# Substitutions in a minibinder designed against Immunity protein 50

Target, Immunity protein 50: MTHLNLRNVIPRCFDRREFEQMDRPAIRHGDHVELACEAVDWVDRDIFPAVVRVVFTDAQGSAWSLVDKAPIFSTDLDSTSALPRPAAVRCVVEEFRAASDAASTPLVLVSTEPDKVAAEDGTSLFLVSLDLLRPSAAR

Starting minibinder: MSPREITERVIEILKELFKQGKYDEASEVLSAFLAYVQEYAPKLTRDLPREIFDEVYDLSKEIKEGLEAQ

Here is the predicted structure of the unmutated complex.
């Protein structure tokens, strides 16, 4: 005579590691993601494709600036678009770093290699908050 | 015809017009291509490899310089 108690089943099935995997299914090494950023300035507006500056802040609080052709960063961004405007950088996940404590957001090392985009200093690897990422289709 | 094939064909047309010194005609073709891209932009532009955008960008600069030199 065994009755399934939802309270007992839920705690037993609620493995923190297993639940976290079920709740965050998309971010693993090799995953294609989009890094949220903001298009803030036209660098060369009178040419096609127009060249735009996008910015984001990494997990360490450093601001980064990427300058490249607007279609790389957005399907909605053309030389007539008013700025600032949301954009994204296509990335691949290199490393997932689980939060060191429950109050911290997980960090993700991402590479901008898929579109061969780099910051103005040549940097193409960034440690960012998971909150800046969303899944993307591989290209 | 795929968006990549259309873009590659436009690049070939622009190169030929540029070689002939027909910069006004090249500018018109580029403008028509921009109108095409704007009509289909959400699905076209993010599917193209960046090398295509680099090549279109370089041609656009050459055409602009040619127009200014006339």

All structures, and all verdicts on whether a substitution strengthened, weakened or maintained binding, were computed rather than measured.

(1) P42L was predicted to be neutral relative to the starting design. Pro42, in a binder loop, only grazed target Thr75 and Asp76, whereas leucine rested against Asp76. An acidic side chain offers little nonpolar surface, which may be why the closer contact brought no benefit. The starting design remained the current lead.

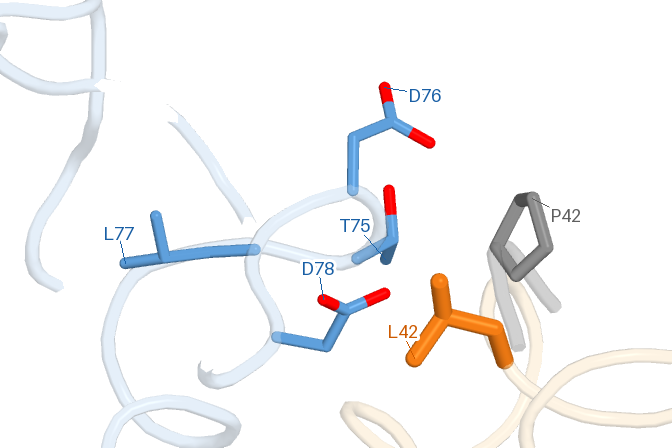
P42L beside target Thr75, Asp76, Leu77 and Asp78, with the old binder laid onto the new pose, the old side chain in gray, the new one in orange and target residues in blue. These views use one predicted model apiece and draw its polar contacts as dashes; the text follows the consensus of the predictions, so the two can differ.

(2) K61R, in binder helix 4, was expected to leave affinity about the same. Lysine and arginine both lay against target Ile47, suggesting that either long side chain could supply this contact. Elsewhere, binder Arg46 gained a hydrogen bond to the backbone of target Ala88. The substitution was not retained.

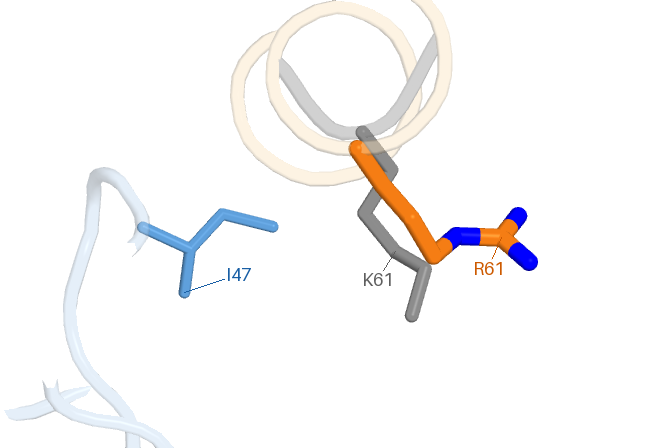
K61R next to target Ile47.

(3) R50T was predicted to be strongly deleterious. From binder helix 4, Arg50 had formed a salt bridge with target Asp68, contacted Ile72, Asp115 and Lys116, and hydrogen-bonded to the backbones of the last two, despite the nearby positive charge of target Lys69. The mutant could not be placed reliably on the target and was discarded. Threonine, short and uncharged, probably could not replace this network.

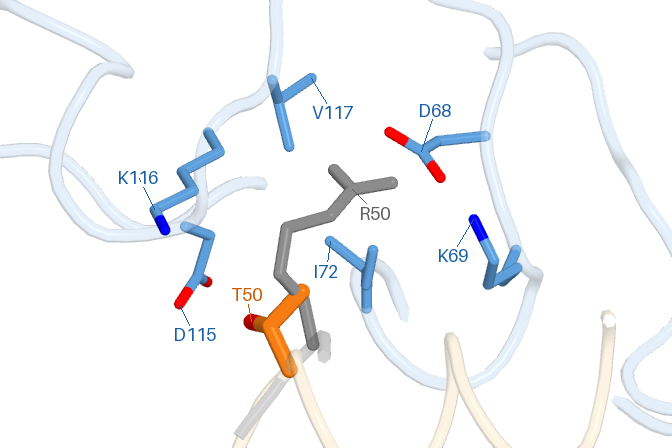
R50T with target Asp68, Lys69, Ile72, Asp115, Lys116 and Val117.

(4) T45M, in binder helix 3, was predicted to be beneficial. Threonine had contacted target Pro71 alone, while the longer methionine reached Phe48 as well, plausibly covering more nonpolar surface. Binder Lys43 also settled against target Thr75, and binder Arg46 gained packing against target Pro71 and a hydrogen bond to its backbone. In exchange, binder Phe53 lost contact with target Pro49 and Pro71, and binder Val56 with target Pro49. This mutant became the current lead.

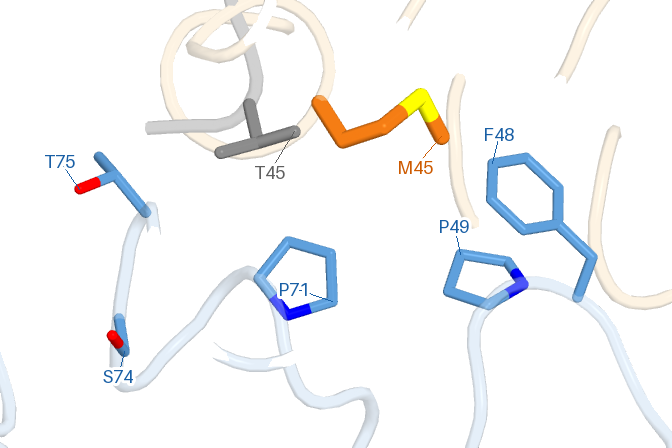
T45M with target Phe48, Pro49, Pro71, Ser74 and Thr75.

(5) R46K was expected to reduce affinity. Arg46, in binder helix 3, had made a salt bridge with target Glu34 and hydrogen bonds to the backbones of Pro71 and Ile72, while lying against Pro71, Ser74, Thr75 and Arg90. Lysine held no stable contact. Binder Met45 also lost target Phe48, and binder Phe53 traded target Lys69 for Pro71. Because the charge was conserved, arginine's branched guanidinium group, which can donate several hydrogen bonds at once, was probably what mattered. Arg46 was kept.

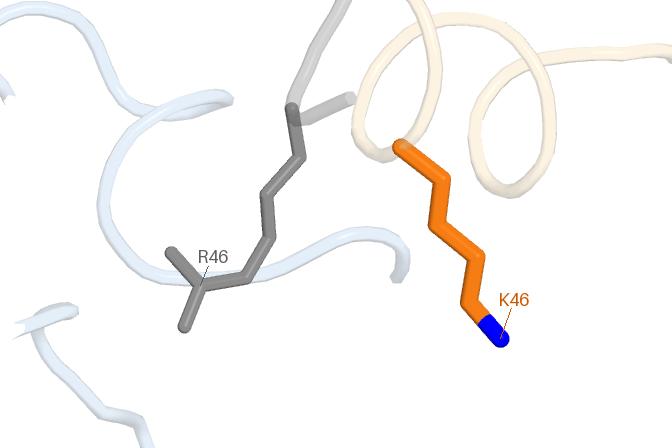
R46K with the old binder laid onto the new pose and no target residue near enough to be drawn.

(6) P49W, in the binder loop between helices 3 and 4, was predicted to be very harmful. The proline had no persistent contact with the target, so lost contacts did not explain the result, and the mutant yielded no trustworthy binding pose. Proline may have shaped the turn between binder Arg46 and Arg50, or a bulky ring may have fitted poorly there. The current lead was unchanged.

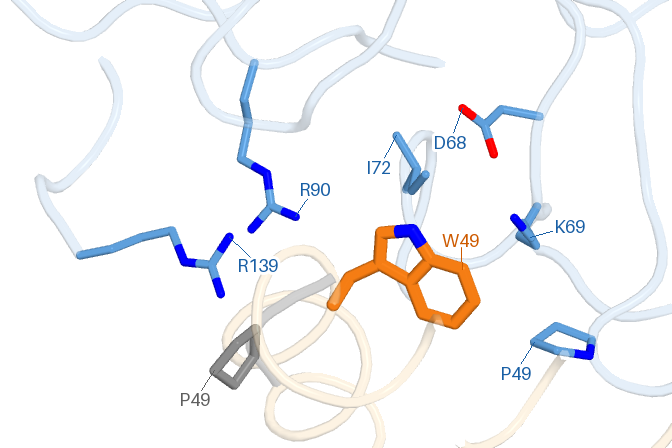
Binder substitution P49W with target Pro49, Asp68, Lys69, Ile72, Arg90 and Arg139.

(7) For D47W, the prediction was deleterious. Asp47, in binder helix 3, had made no lasting target contact, and tryptophan merely brushed target Thr75 and Arg90. The contacts gave no clear cause, although a large aromatic group left mostly unburied could be a poor replacement for a polar one. The mutant was set aside.

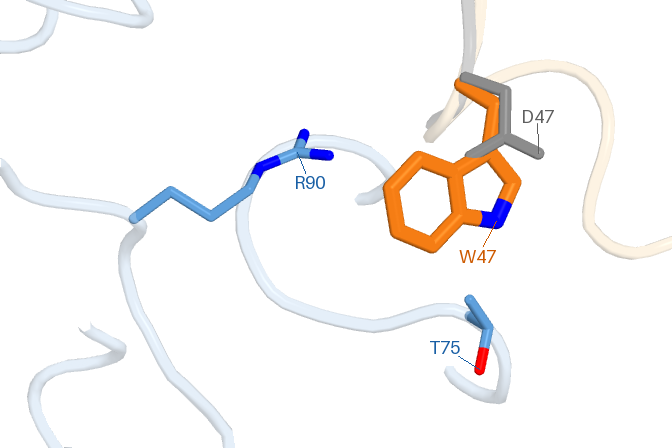
D47W near target Thr75 and Arg90.

(8) D54E, in binder helix 4, was expected to reduce affinity sharply. Glutamate preserved the salt bridge to target Lys69 and lay near the like charge of target Asp68, as aspartate also did in some models. Meanwhile, target Lys116 lost both its backbone hydrogen bond with binder Arg50 and its salt bridge with binder Glu51. The extra methylene may have disturbed a closely fitted cluster of charges. Asp54 was retained.

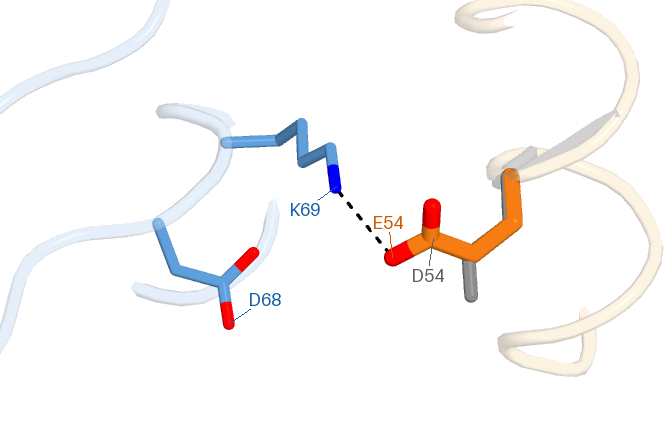
D54E with target Asp68 and Lys69, the old binder being laid onto the new pose.

(9) L34K was predicted to be helpful. Leu34, in binder helix 2, had leaned on target Phe48; lysine kept that contact and added a hydrogen bond to target Ser79. Its hydrocarbon stem and polar tip appeared to suit a site where aromatic and polar surfaces meet. Other gains may have contributed: binder Gln38 met target Asp78, binder Phe53 met target Pro71, and binder Arg46 hydrogen-bonded to the backbone of target Ala88. L34K/T45M became the current lead.

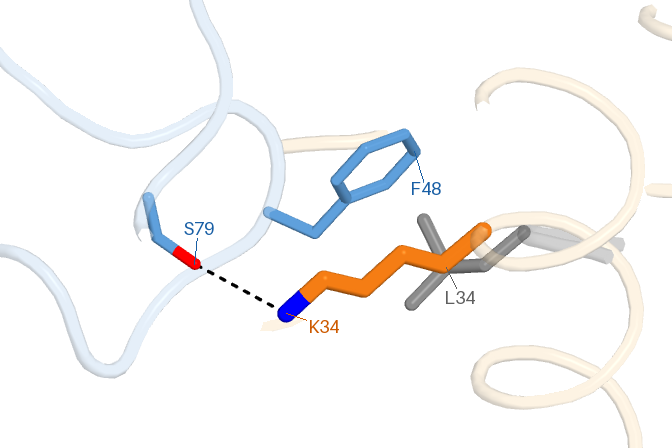
L34K beside target Phe48 and Ser79.

(10) P42L, now made in the L34K/T45M background, was predicted to be harmless but no improvement. The binder's loop proline had only skimmed target Thr75, whereas leucine packed against both Thr75 and Asp76. Binder Met45, however, lost its contact with target Phe48, and the gain and loss may have offset each other. The substitution was not carried forward.

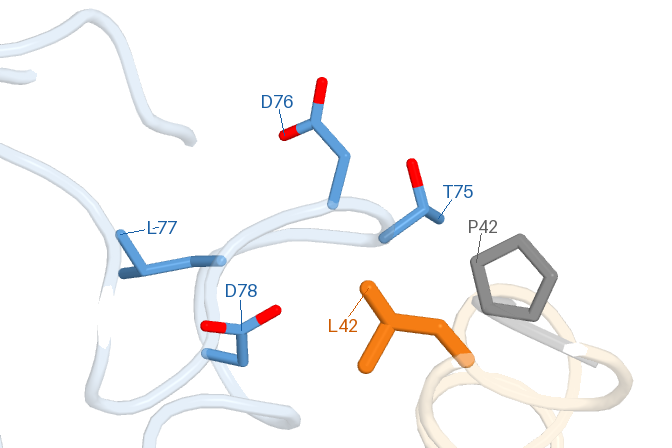
P42L with target Thr75, Asp76, Leu77 and Asp78.

(11) Y57V was predicted to be highly deleterious. Tyr57, in binder helix 4, had spanned target Ile47, Pro49, Val51 and Lys69, of which valine reached only Pro49 and Lys69. The smaller side chain presumably left this largely hydrophobic patch underfilled. Binder Arg46 also lost its hydrogen bond to the backbone of target Pro71 and its contacts with Phe73 and Ser74. A new salt bridge from binder Asp47 to target Arg90 and contact between binder Ser60 and target Phe48 did not compensate, and Tyr57 stayed.

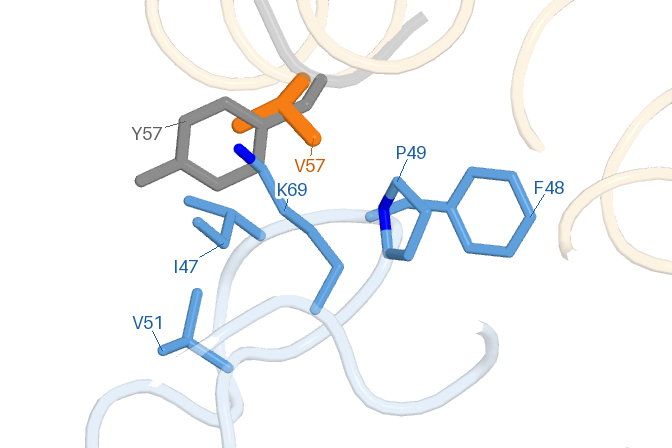
Y57V with target Ile47, Phe48, Pro49, Val51 and Lys69.

(12) With D54Y, a large reduction in affinity was expected. Tyrosine lay against target Lys69 but could not reproduce the salt bridge of binder Asp54. Binder Arg46 lost its hydrogen bond to the backbone of target Ile72 and its packing with Phe73 and Ser74, although binder Ser60 gained contact with target Phe48 and binder Lys64 formed a salt bridge with target Asp44. Taken with D54E, this suggested that the position needed both negative charge and short reach. The mutant was rejected.

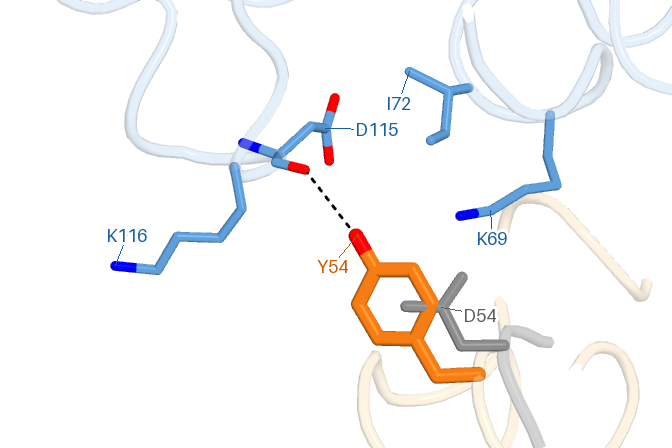
D54Y with target Lys69, Ile72, Asp115 and Lys116.

(13) F53I, in binder helix 4, was expected to enhance affinity. Phenylalanine had touched target Pro49, Lys69, Pro71 and Ile72, while isoleucine touched only Lys69, so the contacts did not account for the gain. One possibility is that a smaller hydrophobic side chain let its neighbours sit against the target with less strain. L34K/T45M/F53I became the current lead.

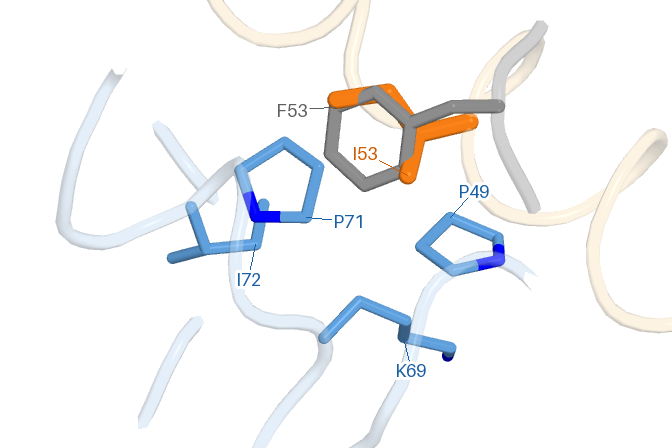
F53I with target Pro49, Lys69, Pro71 and Ile72.

(14) R46K, made in this new background, was predicted to be harmful. Lysine retained contact with target Thr75 and Arg90, including the hydrogen bond from its own backbone to Arg90. It lacked the arginine's salt bridge to target Glu34, hydrogen bonds to the backbones of Pro71, Ile72 and Ala88, and packing with Pro71, Phe73 and Ser74. Positive charge alone again seemed insufficient, and the current lead stood.

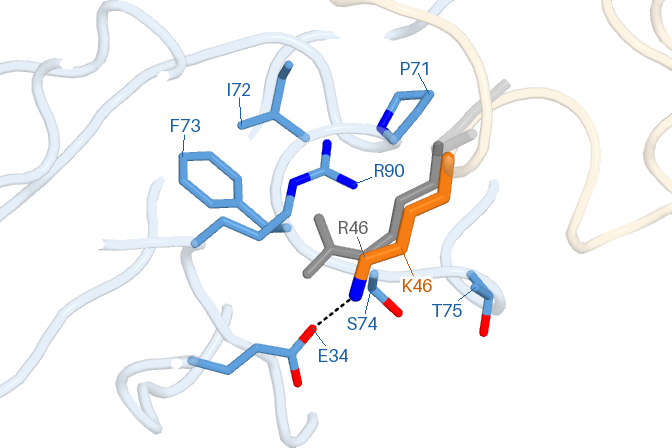
R46K with target Glu34, Pro71 to Thr75, and Arg90.

(15) For K43P, in binder helix 3, the predicted effect was neutral. Lysine had rested on target Thr75, which proline only grazed, implying that this contact contributed little. Proline is often tolerated at the beginning of a helix, where this residue sat. The substitution was not adopted.

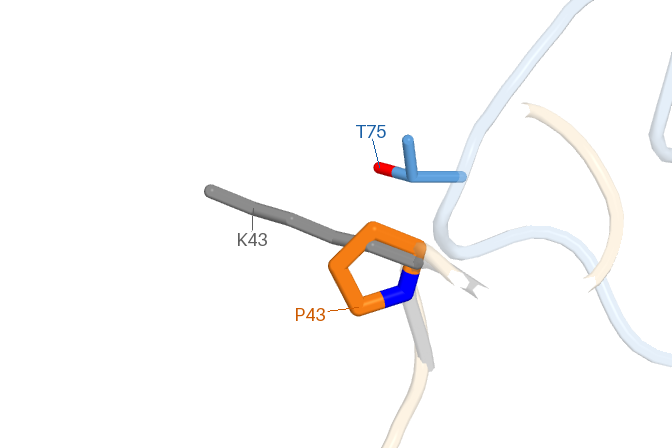
K43P next to target Thr75.

(16) P49Y was expected to reduce affinity. At this binder loop position, proline and tyrosine each made only marginal contact with target Arg139, and the backbone of binder Asp47 gained a hydrogen bond to that residue. These contacts left the loss unexplained. As with P49W, the loop may have needed proline's rigidity or lacked room for an aromatic ring. The proline was kept.

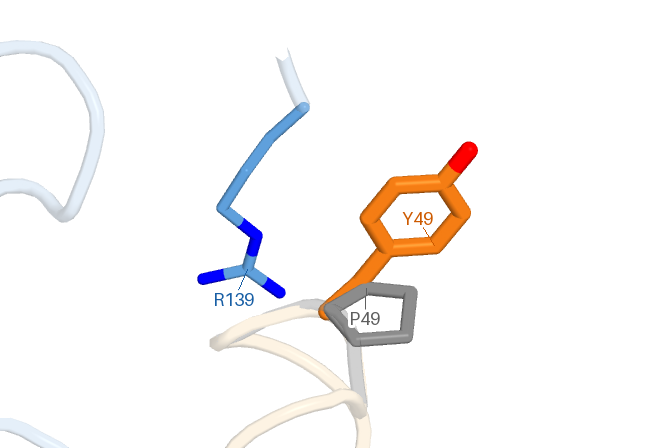
Binder substitution P49Y near target Arg139.

(17) K64R, in binder helix 4, was predicted to be neutral. Lysine had scarcely reached target Asp46, whereas arginine formed a salt bridge with target Asp44, hydrogen-bonded to the backbone of Asp46 and lay against Ile47. The hydrogen bond from binder Lys34 to target Ser79, absent from the model of the current lead, also reappeared. The added contacts brought no clear advantage, perhaps because exposed polar interactions compete with water. The substitution was not retained.

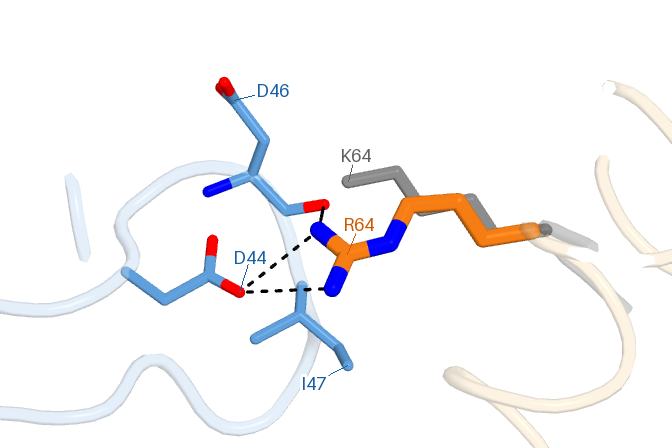
K64R with target Asp44, Asp46 and Ile47.

The best design overall was L34K/T45M/F53I. Its interface was modelled with confidence, and it was predicted to bind far better than the starting design.

Final minibinder: MSPREITERVIEILKELFKQGKYDEASEVLSAFKAYVQEYAPKLMRDLPREIIDEVYDLSKEIKEGLEAQ

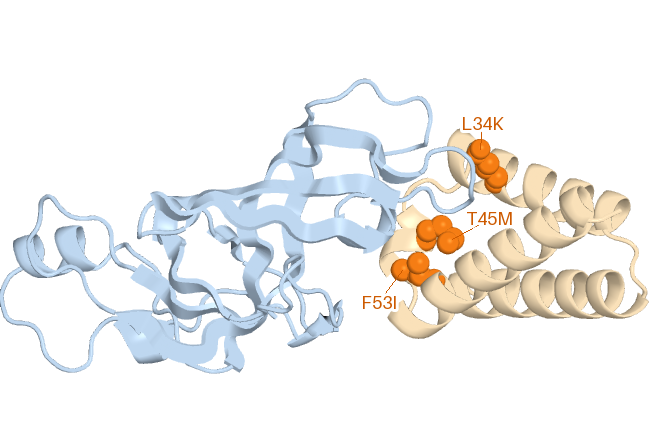
The whole final complex, with the target in pale blue, the binder in pale orange and the side chains that differ from the start as orange spheres.

The predictions favored a binder anchored by Arg46, Arg50, Asp54 and Tyr57. Arginine suited positions 46 and 50, where it paired with target Glu34 and Asp68, respectively, and hydrogen-bonded to the target backbone. Position 54 called for a short acidic side chain facing target Lys69, and position 57 for a large one, here aromatic, covering target Ile47, Pro49 and Val51. Around these anchors, the models preferred methionine at binder position 45, reaching target Phe48 and Pro71; lysine at 34, beside target Phe48 and intermittently bonded to Ser79; and isoleucine over phenylalanine at 53. The substitutions tried at binder positions 42, 43, 61 and 64 made little predicted difference, even when they added contacts. The predictions argued against shortening binder Arg50 or Tyr57, placing bulky aromatic residues at binder positions 47, 49 or 54, and treating the charge-conserving substitutions R46K and D54E as safe.